User: An exposed phenylalanine juts from a helix of the target, near a patch of aspartates. The target is a nucleotidyltransferase domain-containing protein from Filobacillus milosensis, and the binder is a nanobody, numbered sequentially along its chain.

Target: MLDVAIKYLKDKINPEYIILFGSQKEGLTHPKSDIDLAYYSIMKITPYELFLIAQELADLIGYDVDLIDLSEATTVMKAQIFYTGEVIFCNNEKVRQEHHMYSYRMYAKLNEEREVILDRIKESGSVYGE

Starting binder: EVQLQASGGGFVQPGGSLRLSCAASGSLSSLRKVGWFRQAPGKEREFVSAINSRFGDRSYYADSVKGRFTISRDNSKNTVYLQMNSLRAEDTATYYCAPPVGLLRTLRSPYWGQGTQVTVSS

Backbone model:
């Protein structure tokens, strides 16, 4: 199943690497589970083209597929994917490691900014639902 | 086993607007992925738009509707909407909502329900 997905995606999007993430690892042995895949590629693929690729892949493997372009993912999404995911294909380990380290740095920076906001809410006891 | 009900169709002039609704009976989690599809008489069913609420709302549009249609989700009402603007005669079709679980698999499924008719005519 994953071997078919990797082969198909290599042909369609020429990824530098692919990460399996979310609860799909648990659902790989359970029918009807979603398969969440993230990738990086230098190819520019529109969101609609990527959706069609994911749908064709779903038809091929018999599982629902969610396919995420890491170059378009948010800081929080990247961190979640790199932290919880499993690399299932990699053709460029240097780029993958650089992207992983950068996503960690950006997530740490985001948490520092959020900590300041949360501290102000805690001190004031107001704002979002006191 | 999700049951989705499309509604909100009607008659409208070219250039007009219409908002379709897709409501689910059951759990909100069953609305994670909702797709809009349409079929004009004598044509095959085709993809229109989809929303995926996993990892933040992500929206997709067929080229024929991009910039004119907007898909959105209201979690409080357990409903997905398709706002259709700048309607054209070629948008005339029966519209359906269904989970996009593979285009071939979705297009062949009988569980779409009755759909809702949109007619764009001068």
């Amino acid at each position: 199943m994953l071997d078919v997905a990797i082969k198909y995606l290599k042909d369609k999007i020429n990824p530098e690497y692919i990460i399996l993430f979310g609860s799909q690892k648990e659902g790989l042995t359970h029918p009807k589970s979603d398969i969440d895949l993230a990738y990086y590629s230098i190819m520019k693929i529109t969101p609609y083209e990527l959706f069609l690729i994911a749908q064709e892949l779903a038809d091929l493997i018999g599982y629902d597929v969610d396919l995420i372009d890491l170059s378009e993912a948010t800081t929080v999404m990247k961190a979640q994917i790199f932290y919880t995911g499993e690399v299932i294909f990699c053709n460029n380990e240097k780029v993958r490691q650089e992207h992983h380290m950068y996503s960690y740095r950006m997530y740490a920076k985001l948490n520092e900014e959020r900590e300041v906001i949360l501290d102000r809410i805690k001190e004031s006891g107001s704002v979002y639902g006191e | 086993e999700v049951q989705l009900q499309a509604s909100g169709g009607g008659f409208v002039q070219p250039g007009g607007s219409l908002r379709l609704s897709c409501a689910a009976s059951g759990s909100l989690s069953s609305l994670r992925k909702v797709g809009w599809f349409r079929q004009a008489p004598g044509k095959e069913r085709e993809f229109v738009s989809a929303i995926n609420s996993r990892f933040g709302d992500r929206s997709y549009y067929a080229d024929s509707v991009k910039g004119r249609f907007t898909i959105s989700r209201d979690n409080s009402k357990n409903t997905v909407y398709l706002q259709m603007n700048s309607l054209r005669a070629e948008d005339t079709a029966t519209y359906y909502c269904a989970p996009p679980v593979g285009l071939l698999r979705t297009l062949r499924s009988p569980y779409w329900g009755q759909g809702t008719q949109v007619t764009v005519s001068s």

How do they meet?

Expert: All structures and outcomes here come from prediction, so real binding may differ. That phenylalanine is the target's Phe51, surrounded by the binder's Phe47, Ala50, Tyr60 and Pro100. The binder's CDR1 and CDR2 loops face the aspartates, while CDR3 runs along the target's Gln55 and Asp59. Each mutant is built on the running best and compared with it.

User: Might replacing Gly102 with Thr, in CDR3, make this a weaker binder?

Expert: Yes, it is predicted to be weaker. The glycine's backbone hydrogen-bonds to the target's Gln55, and the mutant has no reliable pose. A side chain may crowd the helix or disfavor the loop's shape.

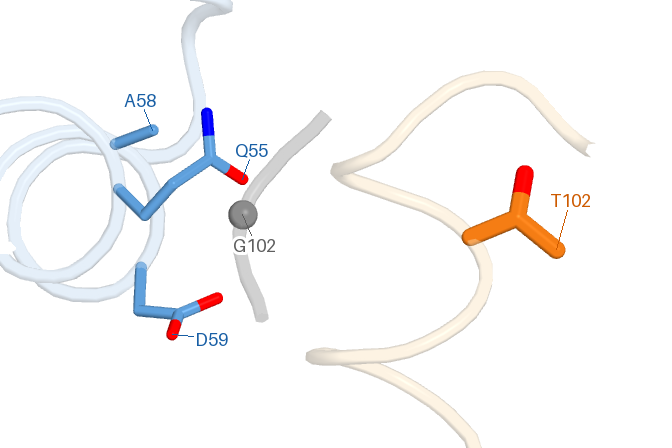
Gly102 to Thr, overlaid on the earlier pose near Gln55, Ala58 and Asp59, with the old residue gray, the new one orange and target residues blue. Here and below, any dashes link polar atoms that lie close in one sampled model; the discussion ignores those that don't recur across predictions.

User: Do Arg58 to Lys in CDR2 and Leu103 to Gln in CDR3 together reduce affinity?

Expert: Yes, predicted affinity falls. Either side chain at 58 only grazes the target's Ile68. Leu103 rests against the target's Gln55 and makes backbone hydrogen bonds to Gln55 and Asp59, whereas glutamine holds no lasting contact. The binder's Leu104 also leaves Asp59, though Arg105 settles against it. That points to position 103, but the replacements are not separated.

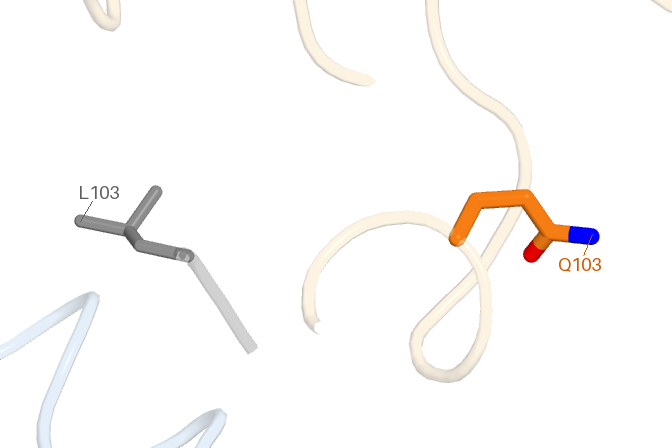
Leu103 to Gln, with the old binder overlaid on the new pose and no target residue near enough to draw.

User: Is Lys33 to Asp, in CDR1, predicted to strengthen or weaken binding?

Expert: It is predicted to weaken it. Lys33 forms a salt bridge with the target's Asp64 and a hydrogen bond to the Val65 backbone. Aspartate merely brushes Gln55, and its charge is probably unwelcome near the acidic patch. A new salt bridge from the binder's Arg105 to Asp59 does not compensate.

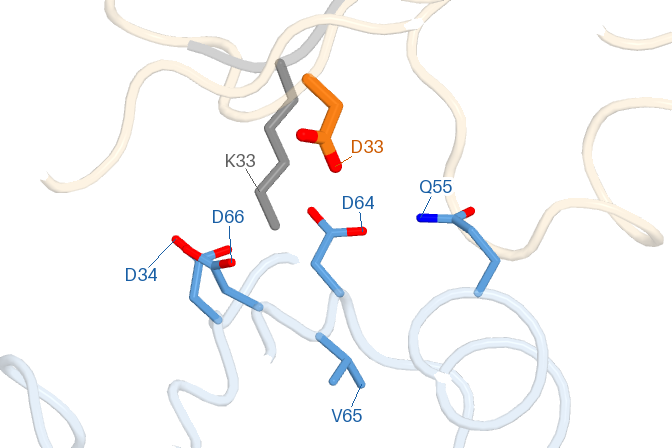
Lys33 to Asp, with the target's Asp34, Gln55, Asp64, Val65 and Asp66.

User: Would Val101 to Pro, in CDR3, make a weaker binder?

Expert: Yes, in the prediction, and its placement becomes uncertain. Val101 only skims the target's Gln55, Ala58 and Asp64, so lost contacts explain little. Proline may bend the backbone in a way that misaligns the neighboring hydrogen bonds.

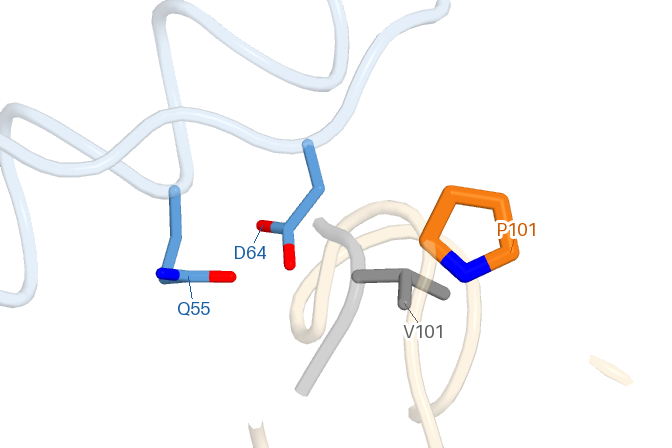
Val101 to Pro, with the target's Gln55 and Asp64.

User: Does combining Pro100 to Ser with Leu103 to Gly reduce affinity?

Expert: Yes, the model expects a drop and finds no dependable pose. Pro100 lies against the target's Phe51, Leu103 lies against Gln55, and both hydrogen-bond to Gln55 through the backbone. The replacements remove nonpolar surface and probably loosen CDR3, though either could be responsible.

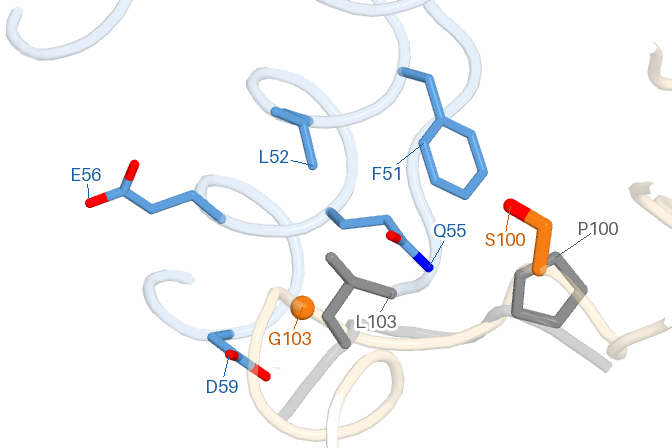
Pro100 to Ser and Leu103 to Gly, with the target's Phe51, Leu52, Gln55 and Asp59.

User: Does Gly102 to Asp strengthen or weaken predicted binding?

Expert: It weakens predicted binding. As with threonine, a pose with a backbone bond to the target's Gln55 gives way to an uncertain one. Repulsion from the target's Asp59 could contribute, but having any side chain here is the simpler explanation.

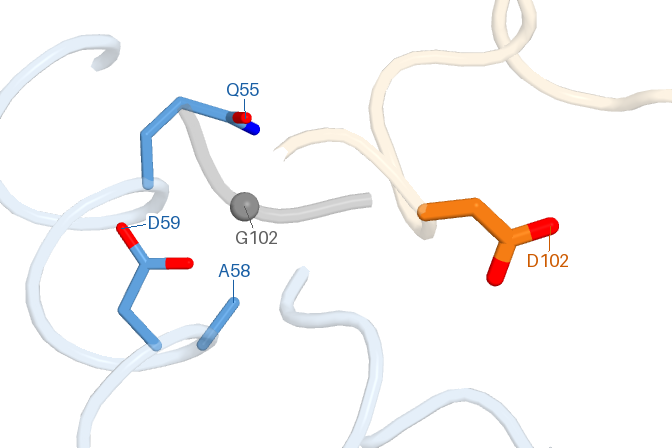
Gly102 to Asp, overlaid on the earlier pose near the target's Gln55, Ala58 and Asp59.

User: Might Arg54 to Phe, in CDR2, make a weaker binder?

Expert: No, it is predicted to be stronger. Arginine forms salt bridges with the target's Asp34 and Asp36, while phenylalanine nestles against Phe21, Asp36, Asp66 and Ile68. Covering the nonpolar surface beside the acids seems worth more than pairing charges here, even though the binder's Lys33 loses its hydrogen bond to Val65 and Leu103 its bond to Asp59. This mutant becomes the running best.

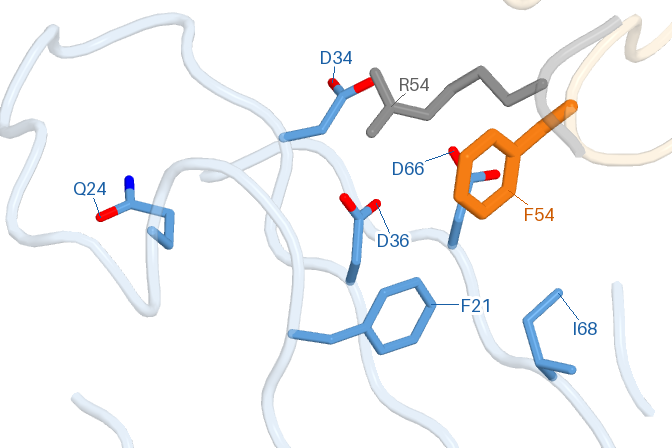
Arg54 to Phe, with the target's Phe21, Asp34, Asp36, Asp66 and Ile68.

User: Do Gly102 to Arg and Leu104 to Met reduce affinity?

Expert: Yes, predicted affinity falls sharply, and the pose is unresolved. In the running best, Gly102 bonds to the target's Gln55, while Leu104 lies against Asp59 and bonds to it through the backbone. The earlier mutants at 102 make arginine the likelier cause, though methionine may contribute.

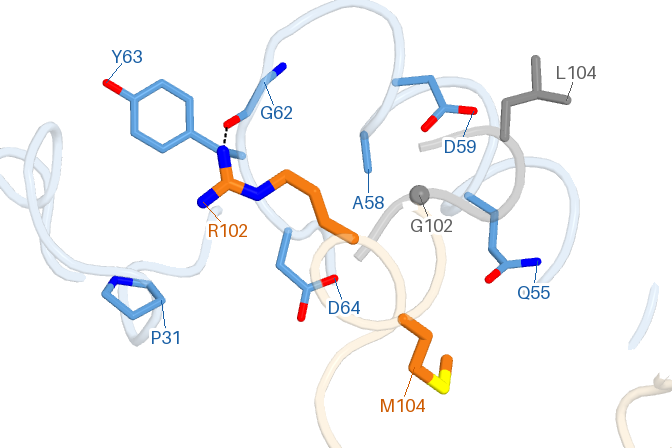
Gly102 to Arg and Leu104 to Met, with the target's Gln55, Ala58, Asp59 and Asp64.

User: Is Lys33 to Trp with Val101 to Arg expected to strengthen or weaken binding?

Expert: It is expected to strengthen it. Lys33, by now paired with the target's Asp64 and Asp66, gives way to a tryptophan against Phe51. Arg101 takes over the Asp64 salt bridge, which valine cannot make. Elsewhere on the binder, Arg58 pairs with Asp66 and Phe55 reaches Ile81, while Phe54 keeps only Phe21. The pair seems to add aromatic packing while keeping the acids partnered, so neither gets sole credit. Both replacements join the running best.

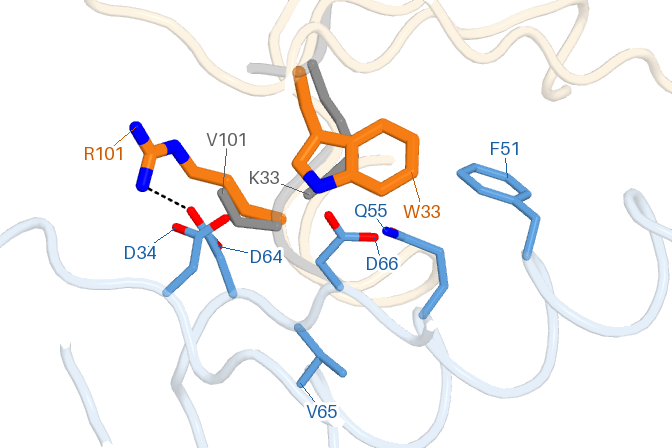
Lys33 to Trp and Val101 to Arg, with the target's Phe51, Asp64 and Asp66.

User: Would Arg32 to Asn in CDR1, with Phe55 to Tyr in CDR2, make a weaker binder?

Expert: Yes, far weaker by prediction, with no trustworthy pose. Arg32 forms salt bridges with the target's Asp34, Asp36 and Asp66, which neutral asparagine cannot do. Phe55 sits among the target's Phe21, Met77, Gln80 and Ile81, a largely nonpolar pocket that may not accept a hydroxyl. Either change could explain the loss.

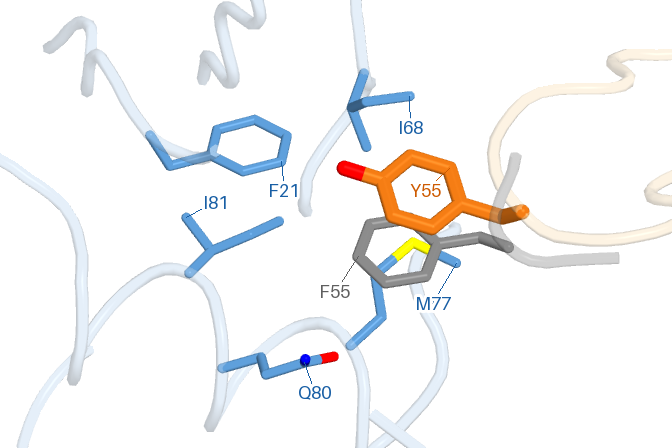
Phe55 to Tyr, with the target's Phe21, Ile68, Met77, Gln80 and Ile81.

User: Does Asn52 to Asp, in CDR2, reduce affinity?

Expert: Yes, the computed loss is large. Asn52 hydrogen-bonds to the target's Asp66, whereas aspartate lacks the amide donor and probably repels it. Asp52 keeps no stable contact, the binder shifts, and its Arg32 loses Asp34 and Asp36. New packing against the target's Pro47, Gln55 and Ile68 does not make up for that.

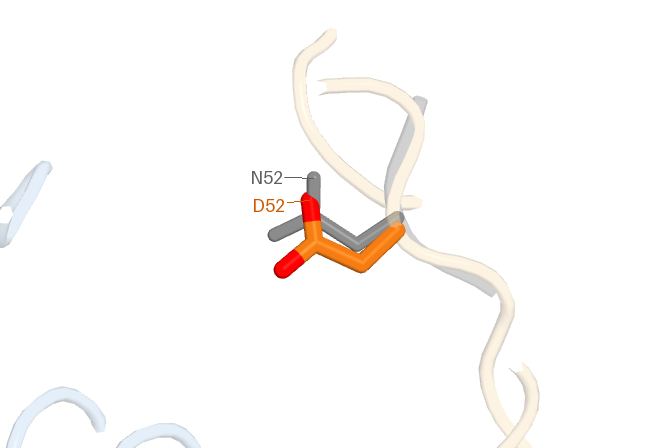
Asn52 to Asp, with the old binder overlaid on the new pose and no target residue within drawing range.

User: Is Pro100 to Asp predicted to strengthen or weaken binding?

Expert: It is predicted to weaken it greatly. Pro100 now only lightly touches the target's Phe51, Gln55 and Asp64, and aspartate just grazes Asp64. The damage lies further along CDR3, where Arg101 loses its salt bridge and Leu103 and Leu104 lose backbone bonds to Gln55 and Asp59. Proline probably braces the loop, and an acid near Asp64 may add repulsion.

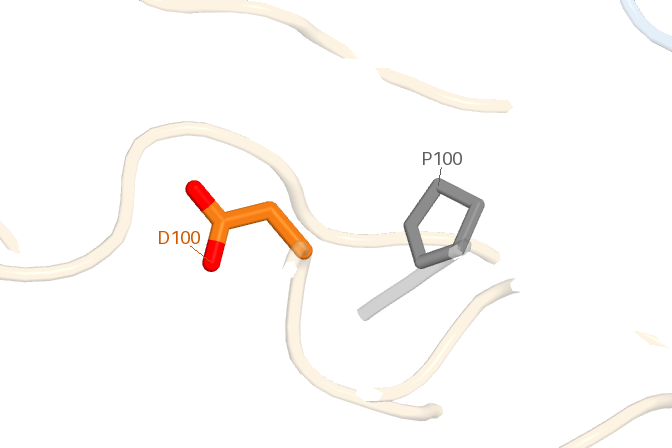
Pro100 to Asp, with the old binder overlaid on the new pose and no target residue close enough to show.

User: Might Asn52 to Tyr make a weaker binder?

Expert: Yes, it is modelled as much weaker, without a convincing pose. The ring is probably too bulky to take asparagine's place beside the target's Asp66. Together with the aspartate mutant, this suggests a need for a small, neutral hydrogen-bond donor.

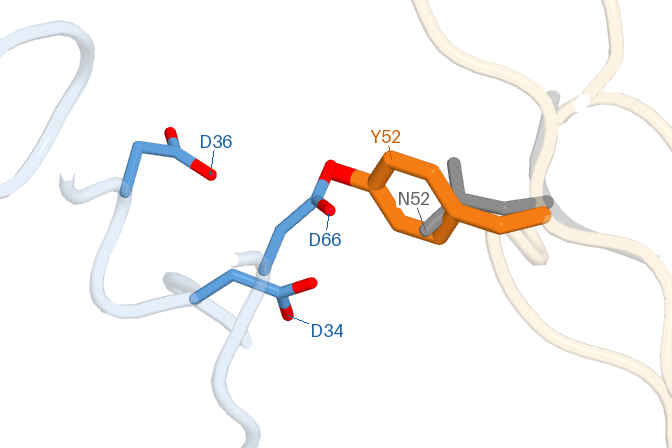
Asn52 to Tyr, overlaid on the earlier pose near the target's Asp34, Asp36 and Asp66.

User: Does Leu103 to Asn reduce affinity?

Expert: Yes, predicted affinity drops steeply. Asparagine keeps neither leucine's packing on the target's Gln55 nor its backbone bonds to Gln55 and Asp59. The binder's Gly102, Leu104 and Arg105 lose their backbone bonds too. This lone replacement suggests that leucine's nonpolar bulk seats the whole stretch, consistent with the glutamine and glycine mutants.

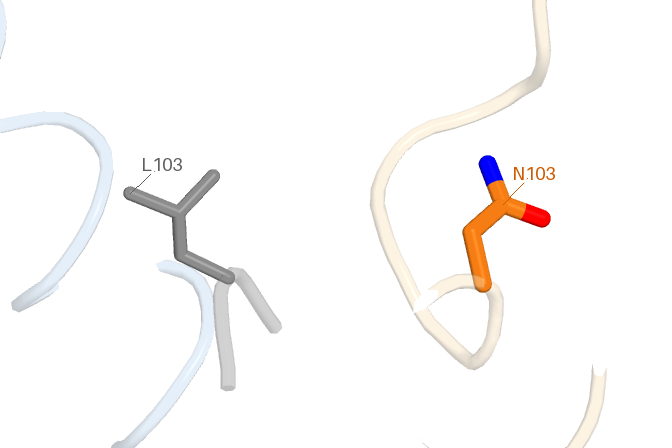
Leu103 to Asn, with the old binder overlaid on the new pose and no target residue near enough to appear.

User: Is Phe54 to Tyr expected to strengthen or weaken binding?

Expert: It is expected to strengthen it. Either ring leans on the target's Phe21, and the binder's distant Arg105 gains a hydrogen bond to the Ala58 backbone. The hydroxyl may suit the polar surroundings, but the contacts do not clearly explain the gain. Tyr54 is carried into the running best.

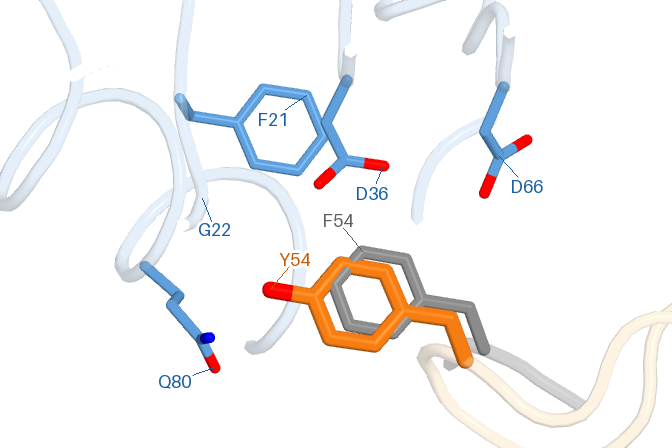
Phe54 to Tyr, with the target's Phe21, Gly22, Asp36, Asp66 and Gln80.

User: Would Arg101 back to Val, with Leu104 to Tyr, make a weaker binder?

Expert: Yes, far weaker in the prediction. Valine still touches the target's Asp64 but cannot form the salt bridge. Tyr104 preserves leucine's packing and backbone bond with Asp59, and the binder's Arg105 gains a salt bridge there. Leaving Asp64 unpaired is the likelier cause, although tyrosine's effect is not isolated.

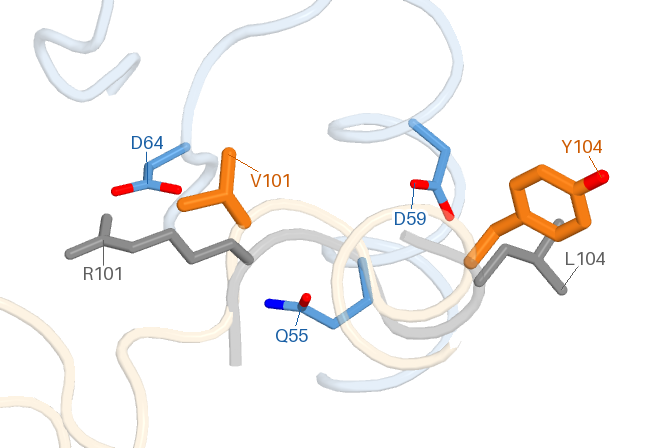
Arg101 to Val and Leu104 to Tyr, with the target's Gln55, Asp59 and Asp64.

User: Which design is best overall?

Expert: The one carrying Lys33 to Trp, Arg54 to Tyr and Val101 to Arg. It is predicted to bind far better than the start, with a confidently modelled interface.

Its sequence is: EVQLQASGGGFVQPGGSLRLSCAASGSLSSLRWVGWFRQAPGKEREFVSAINSYFGDRSYYADSVKGRFTISRDNSKNTVYLQMNSLRAEDTATYYCAPPRGLLRTLRSPYWGQGTQVTVSS

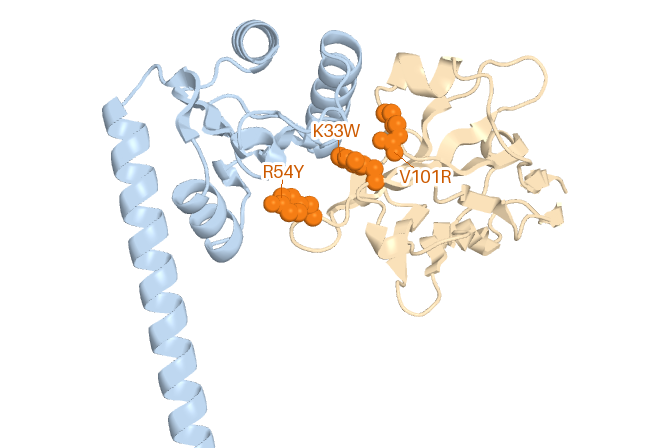
The final complex, with the target pale blue, the binder pale orange and side chains that differ from the start as orange spheres.

User: What does this target want from a binder?

Expert: The predictions favor nonpolar cover for the target's Phe51, supplied by the binder's Trp33, Phe47, Ala50 and Tyr60. They also favor an aromatic ring at 54, preferably tyrosine, against the target's Phe21, with the binder's Phe55 in the pocket by Met77 and Ile81.

The target's aspartates are best met by the binder's Arg32 at Asp34, Asp36 and Asp66, Arg101 at Asp64, and Arg58 and the small, neutral Asn52 at Asp66. In CDR3, Pro100, Gly102 and Leu103 appear to hold the backbone where it can hydrogen-bond to the target's Gln55 and Asp59.

The predictions argue against acids at binder positions 33, 52 and 100, bulk at 52, proline at 101, side chains at 102, and small or polar replacements for Leu103.